# Substitutions in a minibinder against a Coccidioides Inhibitor I9 domain

The target is the Inhibitor I9 domain of the subtilisin-like protease CPC735_047380 from Coccidioides posadasii, and the design is an 88-residue minibinder. All structures and effects on binding described here come from computation, not from experiment.

Target sequence: SYVVVMNDGLSGLDFESHVKSMAKVQKANALKRDFDNTADGVKFKYNINGWQAYSGKFDNKTIQSILDDPRVNYIEPQRTFR

Starting design: GKRFINLTALLEPNPGTDTATLRFLIEERKEDDPEPEYTYWRIIVPLDLEIAEQIVRAMAAPYGATPTISRAEDGNPLFTANVVVDDD

Backbone model:
């Protein structure tokens, strides 16, 4: 899983447009691997006093698409260990 | 079976900036498994306790957790919660 943190100053419309675009990219990539897969990857969205971020499960192709968007500040992977 | 979830978040100011690093750790232990699993991530947030608290509450909500605020040994804000989830 990943947390995607947006640049400061994005409008709500720009944020929602980005998230929707990446959900479509992830869904398309997932369908190419598994015809029955309809997951769009996005789990939670955050918009707290201008801090905008979202979390989800994204494959490497989708992550590259997210990183290509200049409105994205950075991506933080979830780290799991025992 | 039951799952025991311990949520901890620490807000560390970044010197010379108006931001802080929020470190978020979840420890999950299943009733039949003595070895816990840890999930960790960190994010950069505004240096504002009200905003940081809202972010922590939003990240904790999917686990059913309501964090309480205290202070770590170094004085930094510390958020903690303990939750028992019964999945079966």

The binder lays its third strand along the target. The backbones of Tyr38 and Tyr40 pair with those of target Phe81 and Arg79, while Ile43, Val45 and Pro46 gather around target Trp51. In the preceding loop, Asp33 forms a salt bridge with target Arg82. The binder's first helix, from Ile51 to Pro62, covers target Phe44, Tyr46, Ile48, Asn49 and Trp51.

Each step makes a substitution in the best binder so far, called the reference, and is compared with it.

1. Glu37Tyr replaces an acidic residue of the third strand that rests against target Thr80 and Arg82. By the model, the design is about as likely to bind as before, and the reference stays. The tyrosine touches target Arg82 but leaves Thr80, which suggests that a negative charge is dispensable here, even beside an arginine.

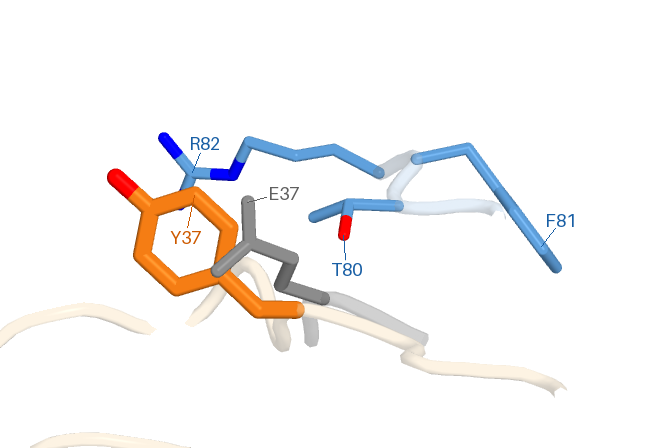
Glu37Tyr beside target Thr80, Phe81 and Arg82, with the old side chain gray, the new one orange and target residues blue. Dashes in these pictures mark polar contacts in a single prediction; only those that persist from model to model count as bonds in the text.

2. Ala58Phe puts an aromatic ring on the first helix, where alanine's methyl group meets target Tyr46. The model finds this variant far less likely to bind, and it is dropped. No reliable placement on the target emerges. The helix probably lies too close to the target here to leave room for a ring.

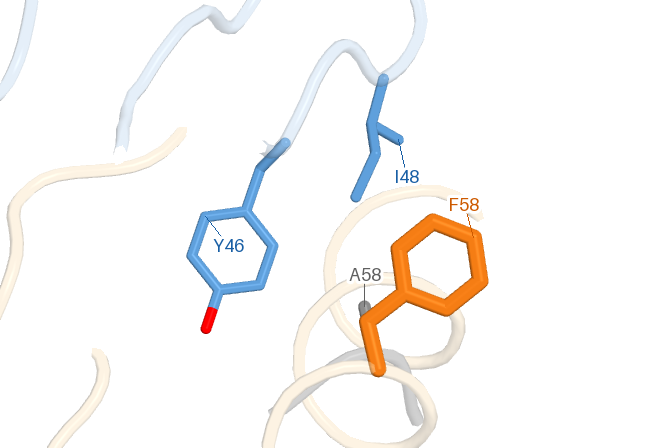
Ala58Phe with target Tyr46 and Ile48.

3. Ile51Thr changes a helix residue that leans on target Asn49. Binding becomes more likely in the model, and this design is the new reference. The threonine forms a hydrogen bond with that asparagine. It keeps isoleucine's branching near the backbone and adds a hydroxyl, plausibly a better partner for a polar amide than hydrocarbon alone.

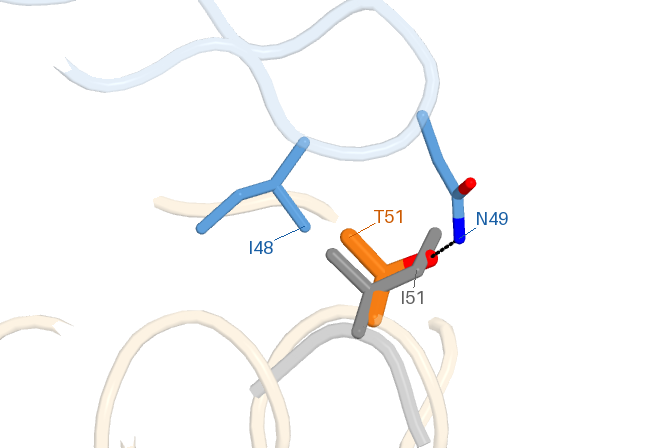
Ile51Thr with target Ile48 and Asn49.

4. Asn82Ser shortens a residue on the binder's fifth strand that has no lasting contact with the target. The result is far more likely to bind, by the model, and is carried forward. Serine makes no steady contact either. Elsewhere, Thr39 gains a hydrogen bond to target Thr80, while Trp41 leaves target Val3 and Arg42 loses a salt bridge with target Glu76. An indirect effect through the binder's fold is possible, but the contacts do not explain so large a gain.

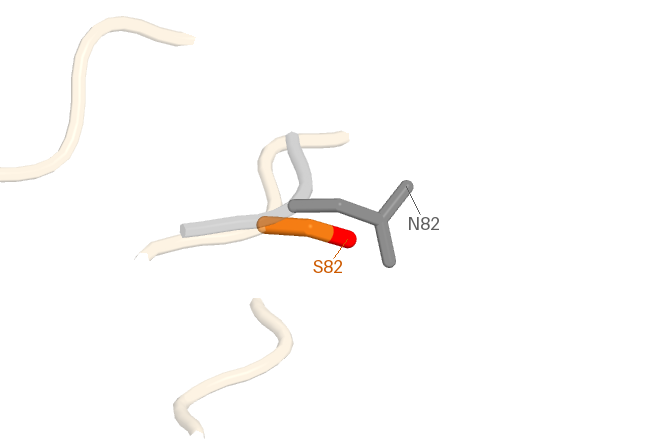
Asn82Ser, with no target residue near enough to draw.

5. Ile44Thr alters a strand residue that lies against target Tyr74 and makes backbone hydrogen bonds with target Trp51 and Tyr74. The model rates the variant much less likely to bind, so isoleucine stays. Threonine keeps these contacts and even adds a hydrogen bond to target Tyr74, although Thr39 loses its bond to target Thr80. The new bond may not repay the cost of taking a hydroxyl out of water and setting it among aromatic rings.

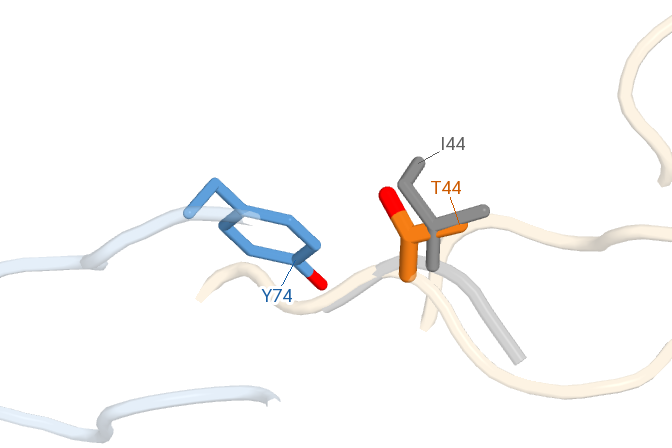
Ile44Thr with target Tyr74.

6. Ile55Met gives a longer, unbranched side chain to the helix position that sits against target Ile48 and Trp51. Binding is far less likely by the model, and the substitution is discarded. Methionine reaches the same partners, but Val45 and the backbone of Ile44 lose contact with target Trp51, and Ile44 stops resting on target Tyr74. Shape seems to matter here, since both residues are hydrophobic.

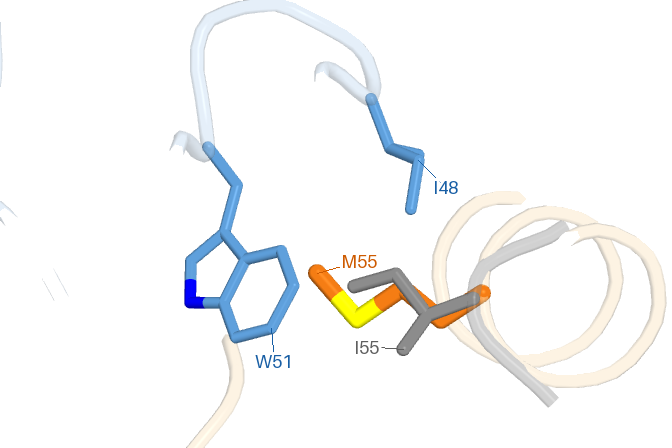
Ile55Met with target Ile48 and Trp51.

7. Trp41Leu trades a large strand residue touching target Gln78 for a smaller hydrophobic one. The modelled likelihood of binding hardly moves, and the reference keeps tryptophan. Leucine touches target Val3 instead, and Arg42 regains its salt bridge with target Glu76 as Thr39 loses its bond to target Thr80. These changes may balance, and the full indole ring appears unnecessary.

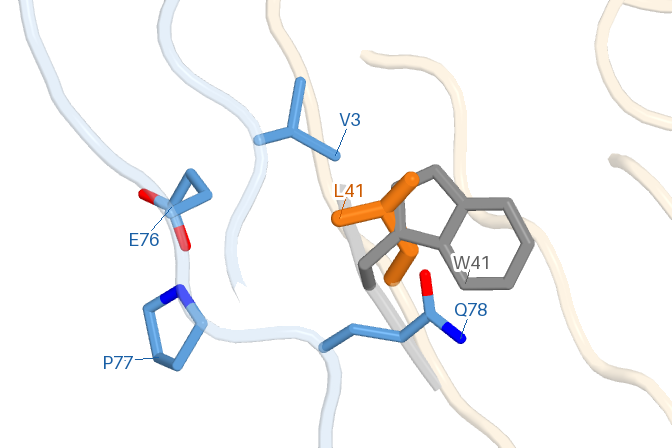
Trp41Leu with target Val3, Glu76, Pro77 and Gln78.

8. Trp41Ser places a small polar residue at the same site next to target Gln78. This design is less likely to bind, according to the model, and is set aside. Serine forms a hydrogen bond with that glutamine, and Arg42 and Thr39 change much as they do with leucine. The comparison suggests that the position benefits from some nonpolar bulk, which a hydrogen bond does not replace.

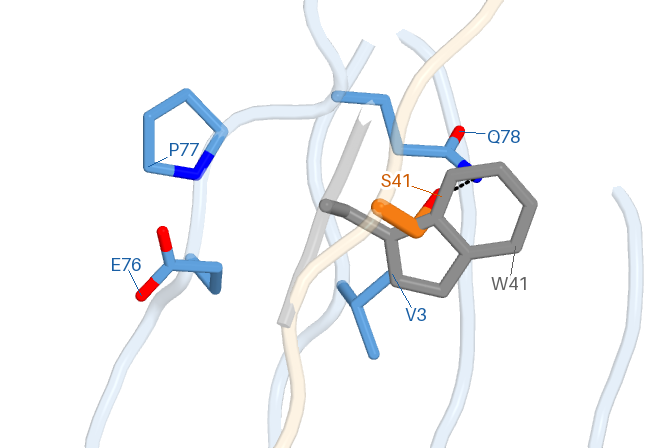
Trp41Ser with target Val3, Glu76, Pro77 and Gln78.

9. Tyr38Ile exchanges the aromatic residue that lies on target Phe81, and pairs with its backbone, for an aliphatic one. By the model, the variant is far less likely to bind, and tyrosine remains. Isoleucine preserves the local contacts, but hydrogen bonds disappear along the interface: Glu35 to target Arg82, Thr39 to target Thr80, and Ile44 to target Trp51. Contact between the aromatic rings may help seat the whole strand.

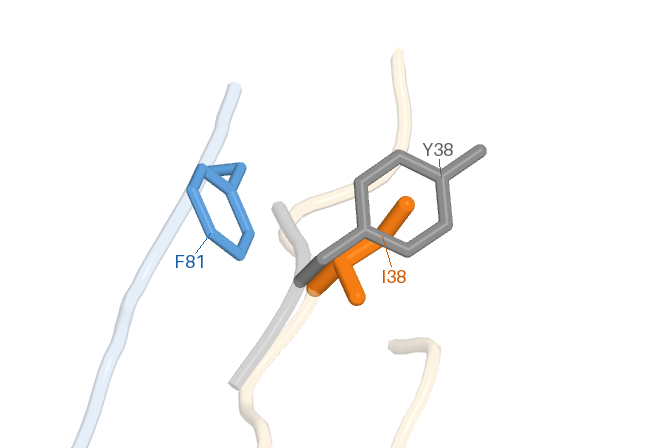
Tyr38Ile with target Phe81.

10. Met59Ile introduces branching at a helix position in contact with target Tyr46. The model sees binding as about equally likely, so the reference is unchanged. Isoleucine still meets that tyrosine, and Glu35 gains a salt bridge with target Arg82. Ile44 and Val45 lose the same contacts as in step 6, so those losses alone are a doubtful explanation for that earlier drop.

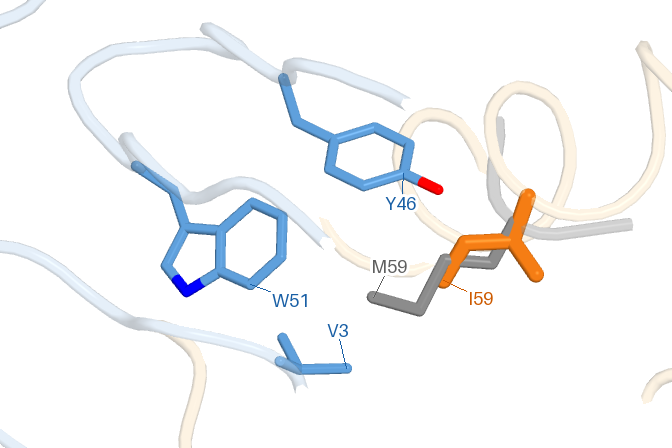
Met59Ile with target Val3, Tyr46 and Trp51.

11. Ile55Arg brings a long, positively charged side chain to the helix site against target Ile48 and Trp51. The design is rejected as far less likely to bind in the model, which cannot settle on a trustworthy arrangement of the complex. Burying a charge against nonpolar residues is generally costly, and together with methionine this result points to a need for a compact, branched hydrophobic residue.

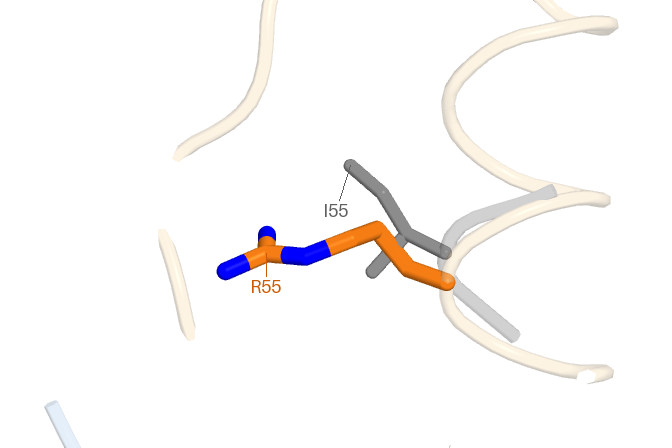
Ile55Arg, with the old binder laid onto the new pose and no target residue near enough to draw.

12. Thr39Asp makes an acid of the strand residue that hydrogen bonds to target Thr80. The model judges binding less likely, and threonine is retained. Aspartate keeps that bond, adds another to target Gln78 and rests against it, so the local contacts do not explain the decline. One possible cause is that aspartate generally suits a strand less well than threonine does.

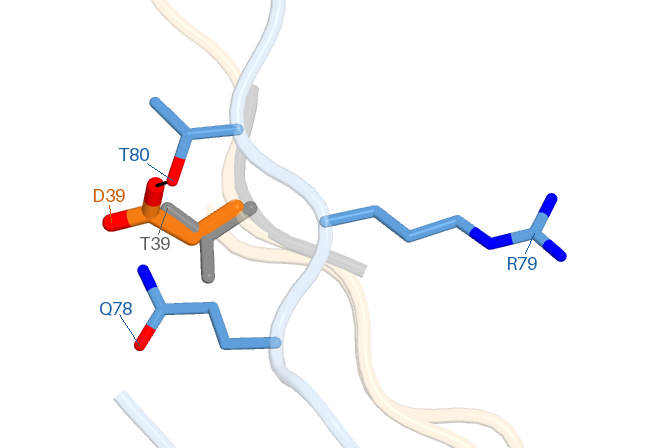
Thr39Asp with target Gln78, Arg79 and Thr80.

13. Met59Trp sets a bulky ring where methionine meets target Tyr46. By the model, the variant is neither clearly more nor less likely to bind, and it is not adopted. The new side chain only grazes that tyrosine, while Trp41 picks up target Val3 and Glu76, and Ile44 and Val45 again lose contacts. With isoleucine also tolerated, position 59 seems to accept hydrophobic residues of quite different shapes.

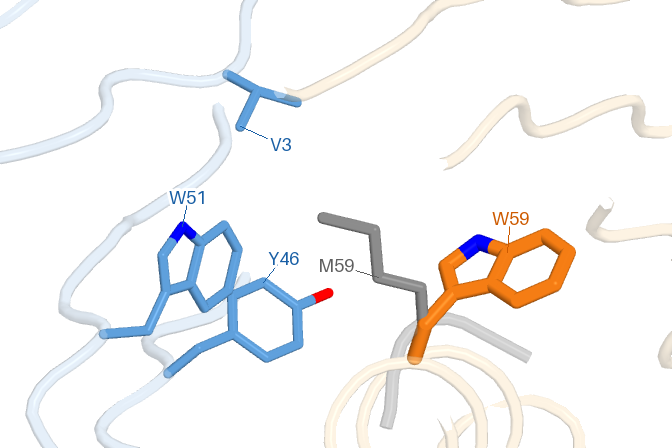
Met59Trp with target Val3, Tyr46 and Trp51.

14. Pro36Ile changes the loop residue just before the third strand, which only brushes target Phe81 and Arg82. Modelled binding becomes far less likely, so proline stays. Isoleucine touches the same residues just as lightly. Next door, Glu35 swaps its backbone hydrogen bond to target Arg82 for a salt bridge, and Thr39 loses its bond to target Thr80. Proline restricts the backbone, and may hold this loop in a shape that presents the strand well.

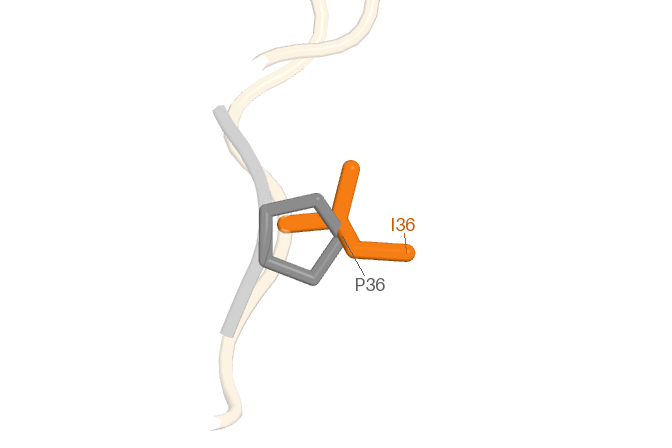
Pro36Ile, with no target residue within drawing range.

15. Arg71Tyr replaces a charged residue on the binder's fourth strand that makes no consistent contact with the target. The design is more likely to bind, by the model, and becomes the reference. Tyrosine has no stable target contact either, but Trp41 now reaches target Glu76 and Met59 reaches target Val3, while Ile44 no longer rests on target Tyr74. The benefit is presumably indirect, perhaps because tyrosine is well suited to strands.

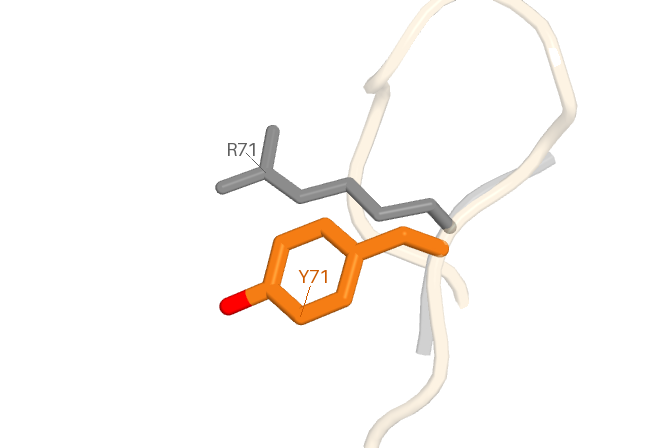
Arg71Tyr, with no target residue close enough to show.

16. Tyr40Phe removes the hydroxyl from a strand residue whose backbone pairs with target Arg79. The model makes this design far less likely to bind, and tyrosine is kept. The pairing survives, but Trp41 and the backbone of Arg42 lose their contacts with target Glu76, and Met59 leaves target Val3. The hydroxyl has no evident partner on the target, so the cause is unclear; it may support the binder's own structure.

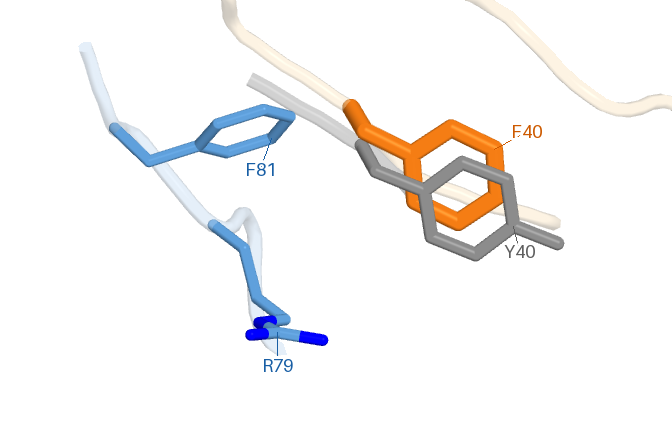
Tyr40Phe with target Arg79 and Phe81.

17. Pro46Trp enlarges a third-strand residue that nestles against target Trp51. The variant is much less likely to bind in the model and is not kept. The new ring leaves target Trp51 and merely skims target Asp8, while hydrogen bonds from Thr39 to target Thr80 and Arg42 to target Glu76 are lost. Tryptophan is probably too large for the space that proline fills.

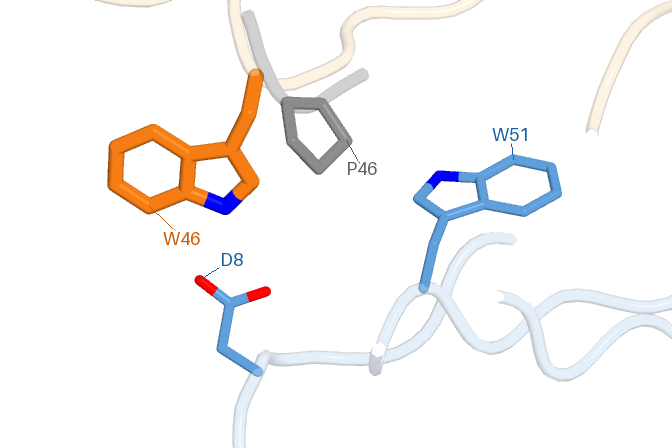
Pro46Trp with target Asp8 and Trp51.

The best design overall is the reference from step 15, which carries Ile51Thr + Asn82Ser + Arg71Tyr. By the model it is far more likely to bind than the starting design, and its interface is predicted with confidence.

Final design: GKRFINLTALLEPNPGTDTATLRFLIEERKEDDPEPEYTYWRIIVPLDLETAEQIVRAMAAPYGATPTISYAEDGNPLFTASVVVDDD

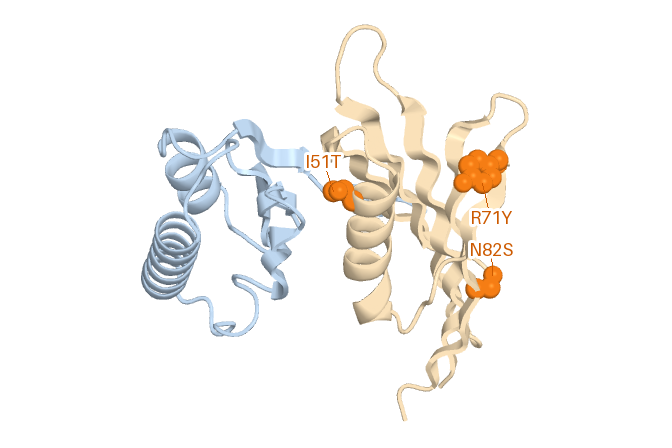
The final complex, with the target pale blue, the binder pale orange and the side chains changed by Ile51Thr + Asn82Ser + Arg71Tyr as orange spheres.

For this target, the predictions favor a binder strand that makes backbone hydrogen bonds with target Phe81, Arg79, Glu76, Tyr74 and Trp51. Its side chains matter too. The model prefers aromatic Tyr38 against target Phe81, Thr39 beside target Thr80, Tyr40 with its hydroxyl, nonpolar bulk at position 41, hydrophobic Ile44, and compact Pro46 against target Trp51. Proline is favored at position 36 leading into the strand, whereas position 37 accepts glutamate or tyrosine.

On the binder's helix, the predictions favor small Ala58 against target Tyr46, branched Ile55 against target Ile48 and Trp51, and polar Thr51 as a partner for target Asn49. Position 59 tolerates varied hydrophobic shapes. Ser82 and Tyr71 in the binder improve predicted binding without steady target contact, so positions outside the interface also deserve attention.

The changes to avoid, by the model, are large rings at binder positions 46 and 58, longer or charged side chains at 55, and polar substitutions at 39, 41 and 44 that gain a hydrogen bond but give up nonpolar surface or a preference for strands.